Improving a minibinder against a Pseudomonas DUF1652 protein

The target was a DUF1652 domain-containing protein from Pseudomonas.

Target sequence: MQALGLCPLEMRQIIESEFLPLRCECLEEEGNTLMIRIHNPDTGQVDLSVSGIAHERFSSSRAILQLVGELRDELRHKQMPHAKAS

Starting binder: SISEEDYQLFKIMVKTFRASLPRSKKTREEVKNKLLEEVKGFSKKQRKDFLRFFLKHSDPNNPDSVEFARQLRERV

Modelled complex:
């Protein structure tokens, strides 16, 4: 499925660019969903992996902005000490 | 000035437009049309802000960029 008229490779590159310098992979799954995997730059281990992402999450620029923001929030939560809240 | 939310949205829209440039004419037209659909939901201020943002971040010598800017101008 194309998003905003782009092929999957082009759309994946846009998503991956929003997380640089972190290494981010956007992969297609069986069943026509997407997975986003973000790696720790120091260890290479996966810091965040989200699967089952519907293609509709890539259907507009605003949808993409929301997805990227949610993933960034999840990354910050995992990387922050639990005692720092506010 | 441009709000942070609008700035981030416009950045993604320009990245999408740029990604289409090395592709077929059909792809470039489809991307342009999809982006113009999103512009339909913009306020007058957002349309002016996006036009200005696009002009600042696009190649003035690229024919597709010139045409898209013209179409944005028509909608201001």
């Amino acid at each position: 499925m194309q998003a905003l008229g782009l092929c999957p490779l082009e759309m994946r590159q846009i998503i991956e660019s929003e997380f640089l310098p972190l290494r981010c992979e956007c992969l297609e799954e069986e069943g026509n969903t997407l997975m986003i995997r973000i790696h720790n730059p120091d260890t290479g281990q996966v810091d965040l992996s989200v699967s089952g992402i519907a293609h509709e999450r890539f259907s507009s620029s605003r949808a993409i902005l929301q997805l990227v923001g949610e993933l960034r929030d999840e990354l910050r939560h995992k990387q922050m000490p639990h005692a720092k809240a506010s | 000035s441009i709000s942070e939310e609008d700035y981030q949205l416009f950045k993604i829209m320009v990245k999408t437009f740029r990604a289409s440039l090395p592709r077929s004419k059909k792809t470039r037209e489809e991307v342009k049309n999809k982006l113009l659909e999103e512009v339909k939901g913009f306020s007058k201020k957002q349309r002016k802000d996006f036009l200005r943002f696009f002009l600042k971040h696009s190649d003035p010598n690229n024919p597709d960029s010139v045409e898209f800017a013209r179409q944005l101008r028509e909608r201001v």

Every structure and binding outcome described here was computed, and none was measured.

The first variant, E38D, shortened a glutamate in the binder's second helix that lay against the target's Ser60 and Ser61 and hydrogen-bonded to both the side chain and backbone of Ser61. The binder was predicted to end up binding worse. Asp38 kept only the side-chain hydrogen bond. Since the charge was unchanged, lost reach was the likely cause.

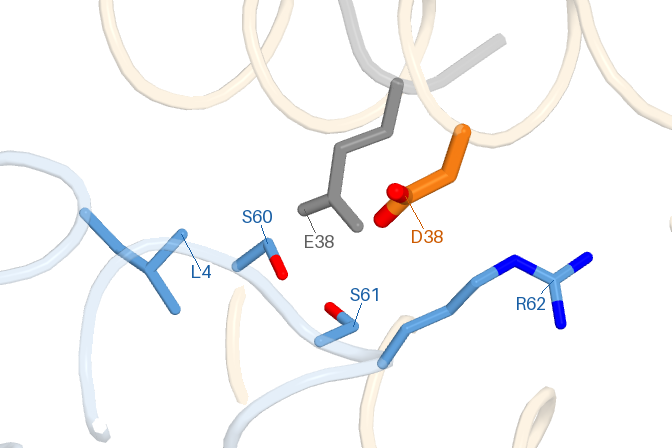
E38D beside the target's Ser60, Ser61 and Arg62, with the old side chain gray, the new one orange and target residues blue. These views use one predicted model apiece and draw its polar contacts as dashes; some don't hold up in repeat predictions, and the text doesn't count them.

K34R replaced a second-helix lysine that rested on the target's Leu4. Against the current lead, still the starting design, predicted binding was a tie. Arginine made the same contact, probably because both side chains have a hydrocarbon stem that can lie against leucine.

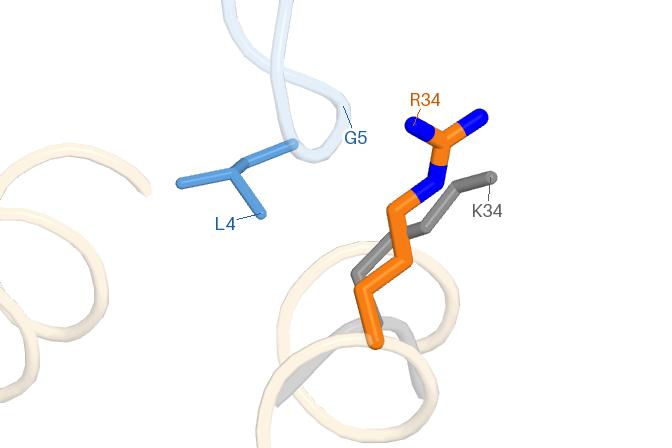
K34R with the target's Leu4 and Gly5.

Q8I+I12V+K15M altered the first helix. Gln8 had grazed the target's Leu65, Ile12 had nestled against Ser61, Ile64 and Leu65, and Lys15 had formed a hydrogen bond to Ser17 and a salt bridge to Glu18. The model suggested that affinity fell far below its previous level. No reliable complex emerged. Reduced hydrophobic bulk and the lost charge pair were both plausible causes.

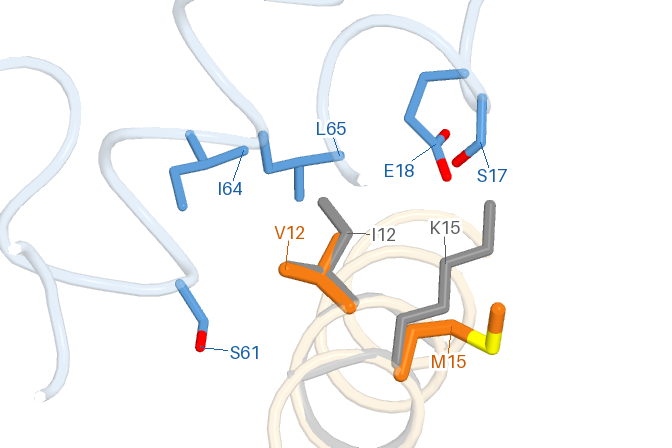
I12V and K15M laid onto the earlier design's pose, near the target's Ser17, Glu18, Ser61, Ile64 and Leu65.

T27N changed a second-helix threonine that only brushed the target's Gly5. Set against the current lead, its predicted binding was indistinguishable. Asn27 found no lasting partner, and the binder's Val31 lost contact with the target's Leu6, suggesting that neither contact mattered much.

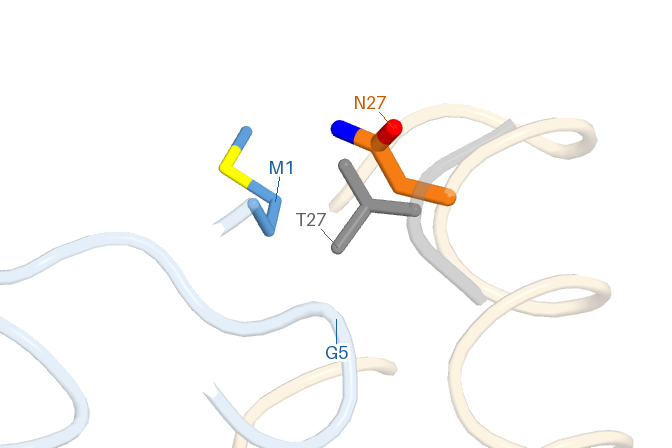
T27N with the target's Met1 and Gly5.

In the first helix, L9M+A19G+S20E replaced Leu9, which lay against the target's Ser61 and Arg62, Ala19, which touched Leu6, and Ser20, which skimmed Leu6. The result was predicted to be a much looser binder, and it could not be placed on the target with confidence. Glycine may have weakened the helix, or glutamate may have been unwelcome near a leucine, but the effects could not be separated.

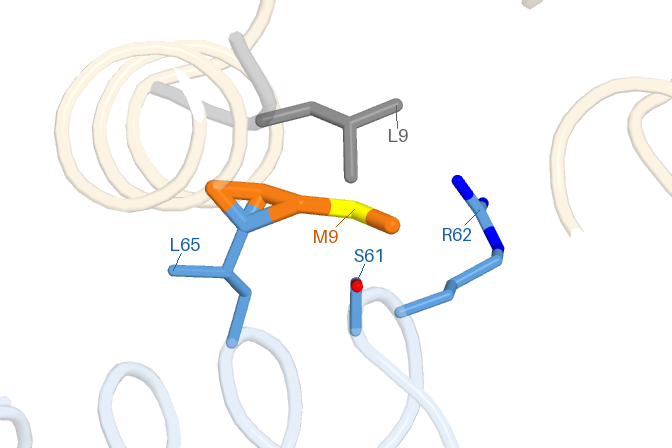
L9M with the target's Ser61, Arg62 and Leu65.

E5Q+K11R+V31Q involved two first-helix salt bridges, from Glu5 to the target's Arg62 and from Lys11 to its Glu18, as well as Val31's contacts with Gly5 and Leu6. The modelled binder ended up binding about as well as before. Arg11 kept its bridge but approached the target's positive Arg72, Gln5 merely grazed Leu65, and Gln31 had no stable contact. Neighbouring contacts also shifted, with the binder's Thr16 trading the target's Leu4 for Ile14, so gains may have offset losses.

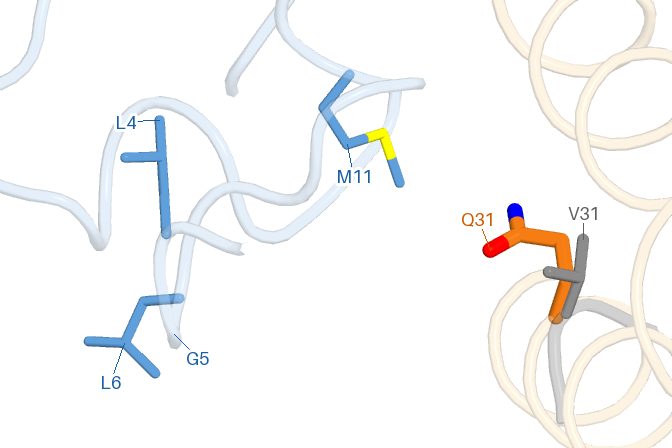
V31Q with the target's Leu4, Gly5, Leu6 and Met11.

T16V exchanged a hydroxyl for a methyl group on a first-helix residue that sat against the target's Leu4 and Leu6. The predicted advantage went to the variant. Val16 kept both contacts and added Ile14. Valine is nearly the same shape as threonine, and probably suited this hydrophobic patch because it buried no polar group. This variant became the current lead.

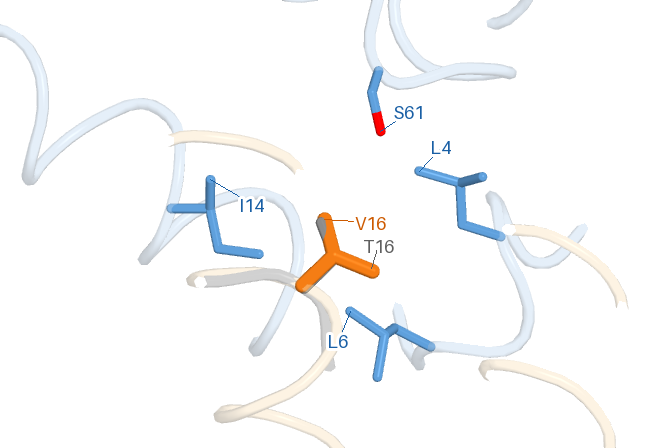
T16V among the target's Leu4, Leu6, Ile14 and Ser61.

S58A changed a binder loop residue with no regular target contact. The model suggested that affinity stayed where it was. Alanine also stayed clear of the target, which probably explained the indifference.

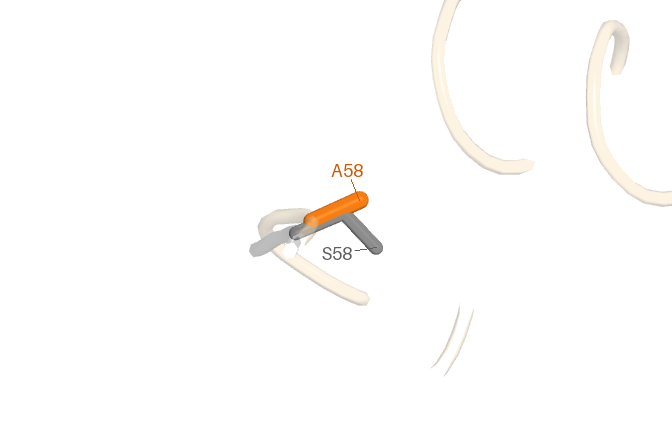
S58A, with no target residue close enough to be drawn.

K15R replaced the lysine that, in the current lead, lay on the target's Ile14 while bonding to Ser17 and Glu18. Its predicted binding proved inferior. Arg15 kept the salt bridge and still touched Ser17, but lost the hydrogen bond and the Ile14 contact. Positive charge was apparently not enough, and lysine's slimmer tip seemed to fit better.

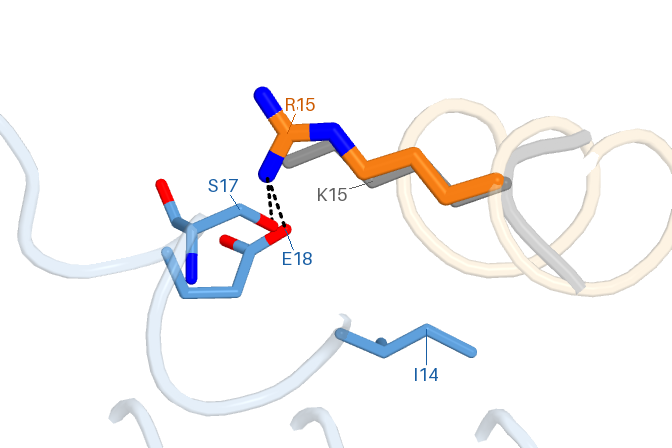
K15R with the target's Ile14, Ser17 and Glu18.

Q8E+V16I+R23G changed Gln8, which skirted the target's Glu18, Leu65 and Arg72, Val16 in the hydrophobic patch, and Arg23, a loop residue salt-bridged to the target's Glu10. This binder was predicted to be about as tight as the current lead. Ile16 kept Leu4 and Ile14 while exchanging Leu6 for Ser61. Gly23 lost contact, Glu8 sat near the like-charged Glu18, and the binder's Lys11 lost its bridge to that residue. The two lost bridges may have contributed little.

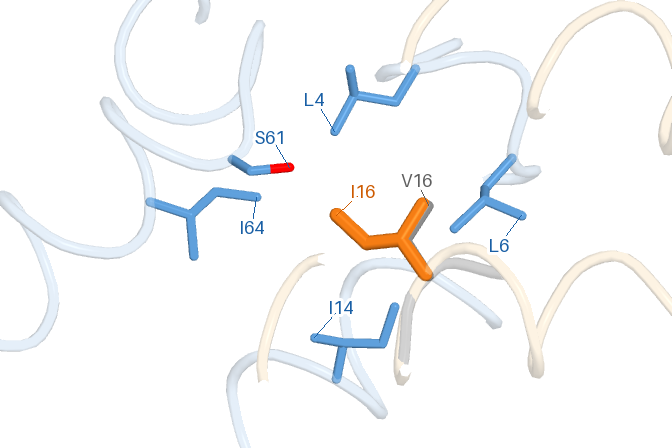
V16I with the target's Leu4, Leu6, Ile14, Ser61 and Ile64.

E5I+I12L+E38D altered the binder's Glu5, paired with Arg62, its Ile12, set against Ser61, Ile64 and Leu65, and its Glu38, which now also bonded to the backbone of Arg62. The binder was predicted to end up binding far worse. Leu12 kept the same partners, but Asp38 held only Ser61, and the salt bridges from binder positions 5 and 11 vanished. E38D had been unfavorable alone and probably contributed, although the other substitutions may have deepened the loss.

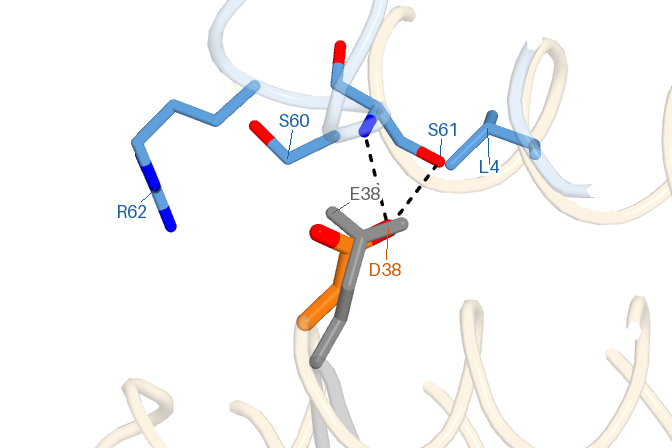
E38D with the target's Leu4, Ser60, Ser61 and Arg62.

E30T shortened a second-helix glutamate that rested on the target's Gly5. The computed comparison with the current lead was a tie. Thr30 made only glancing contact with Leu4 and Gly5, suggesting that this edge of the interface contributed little.

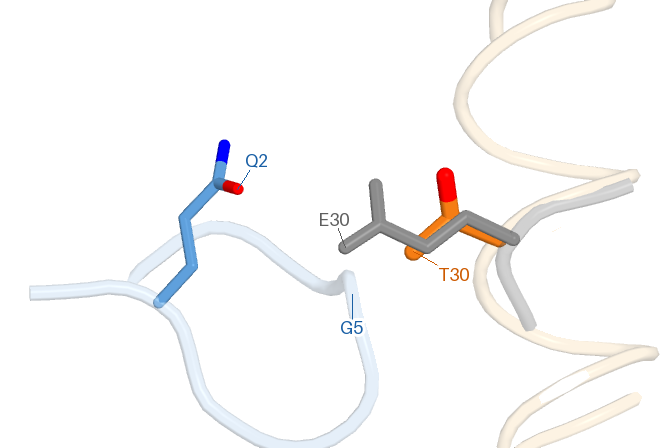
E30T with the target's Gln2 and Gly5.

I12V+K15L+K34L again changed Ile12 on the target's Ser61, Ile64 and Leu65, Lys15 on its Ile14, Ser17 and Glu18, and Lys34 on its Leu4. The model suggested a large drop in affinity. Leu34 still touched Leu4, but Val12 no longer reached Leu65, and Leu15 kept only Ile14. Several other contacts disappeared, including that of the binder's Val16 with the target's Leu6. Lost polar bonds and looser packing probably both mattered.

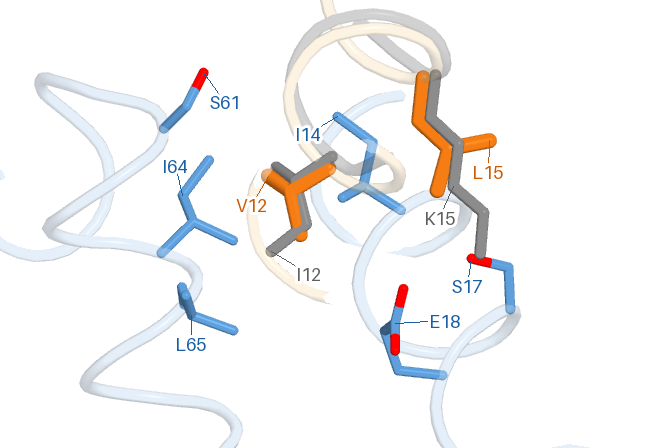
I12V and K15L with the target's Ile14, Ser17, Glu18, Ser61, Ile64 and Leu65.

R23G+K34R+G41L replaced the binder's Arg23, paired with Glu10, its Lys34, resting on Leu4, and its Gly41, a second-helix residue with no persistent target contact. Set against the current lead, its predicted binding was superior. Arg34 still lay on Leu4, while neither Gly23 nor Leu41 engaged the target, so the contacts did not explain the gain. Leucine might have steadied the helix, but no variant tested G41L alone. All three substitutions were carried forward.

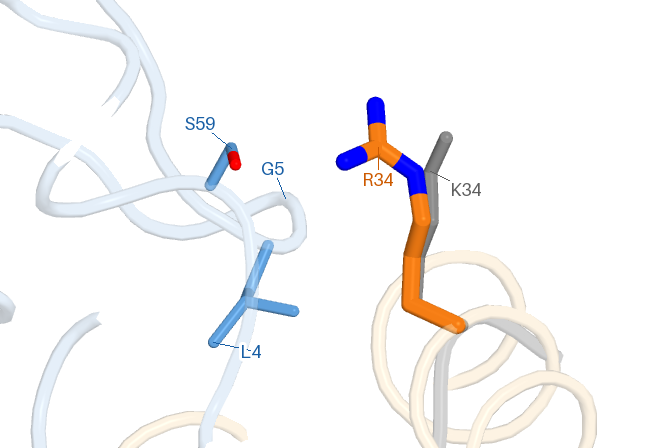
K34R with the target's Leu4, Gly5 and Ser59.

V14L+E30T+K32R changed the binder's Val14 and Lys32, neither in regular contact with the target, and Glu30, which lay on Gly5. The variant was predicted to bind as tightly as the current lead. Leu14 and Arg32 remained uninvolved, and Thr30 just brushed Gly5. The binder's Lys11 lost both its bridge to Glu18 and its proximity to Arg72, changes that may have cancelled.

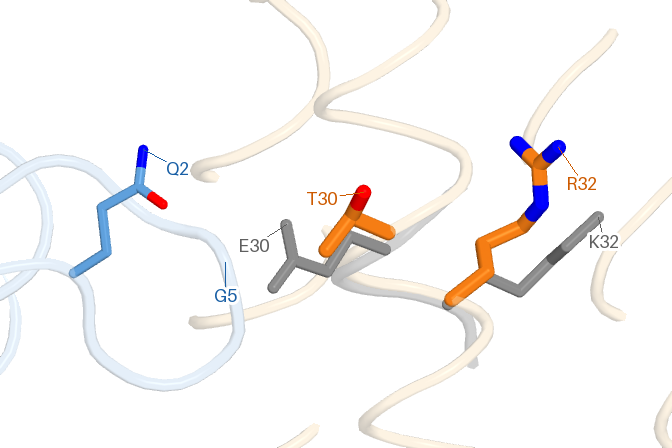
E30T and K32R, with the target's Gln2 and Gly5.

I12V+E30D+E38P shortened Ile12 on the target's Ser61, Ile64 and Leu65, shortened Glu30 on its Gly5, and replaced Glu38, the partner of Ser60, Ser61 and Arg62. The binder was predicted to end up binding far worse, and no dependable binding arrangement was found. Proline cannot supply glutamate's hydrogen bonds and tends to disrupt helices, making it a likely culprit, although I12V had also appeared only in strongly unfavorable variants.

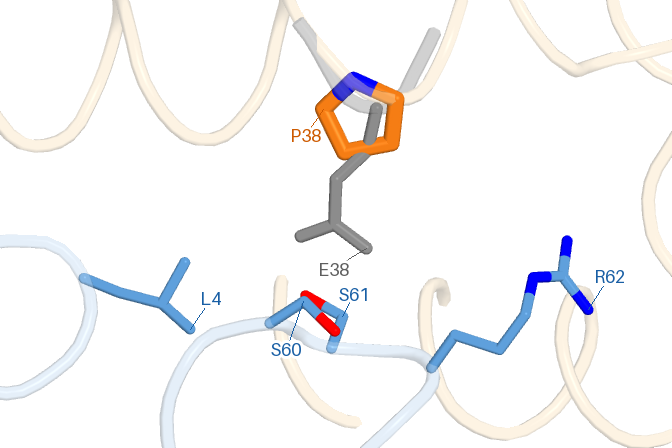
E38P laid onto the earlier design's pose, near the target's Ser60, Ser61 and Arg62.

The best design overall therefore carried T16V+R23G+K34R+G41L. It had a confidently modelled interface and was predicted to bind far better than the starting design.

Final binder: SISEEDYQLFKIMVKVFRASLPGSKKTREEVKNRLLEEVKLFSKKQRKDFLRFFLKHSDPNNPDSVEFARQLRERV

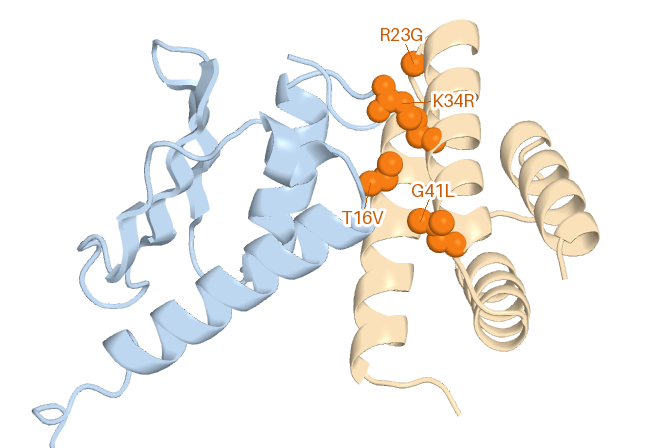
The final complex, with the target pale blue, the binder pale orange and the side chains that differ from the start shown as orange spheres.

For this target, the predictions favored hydrophobic contact along the binder's first helix, flanked by precisely fitting polar residues. Position 16 preferred valine to threonine against the target's Leu4 and Ile14, and isoleucine was tolerated in combination. Lys15 served better than arginine at the target's Ser17 and Glu18, and Glu38 better than aspartate at its Ser60 to Arg62. The binder's Leu9, Ile12 and Ala19 appeared worth keeping, although they were only changed alongside other residues. Position 34 accepted lysine or arginine over the target's Leu4, while binder positions 27, 30 and 58 and the salt bridges from 5, 11 and 23 seemed more forgiving. The changes to avoid were shortening Glu38, replacing Lys15 and, less certainly, trimming Ile12 or putting glycine or proline into the contacting helices.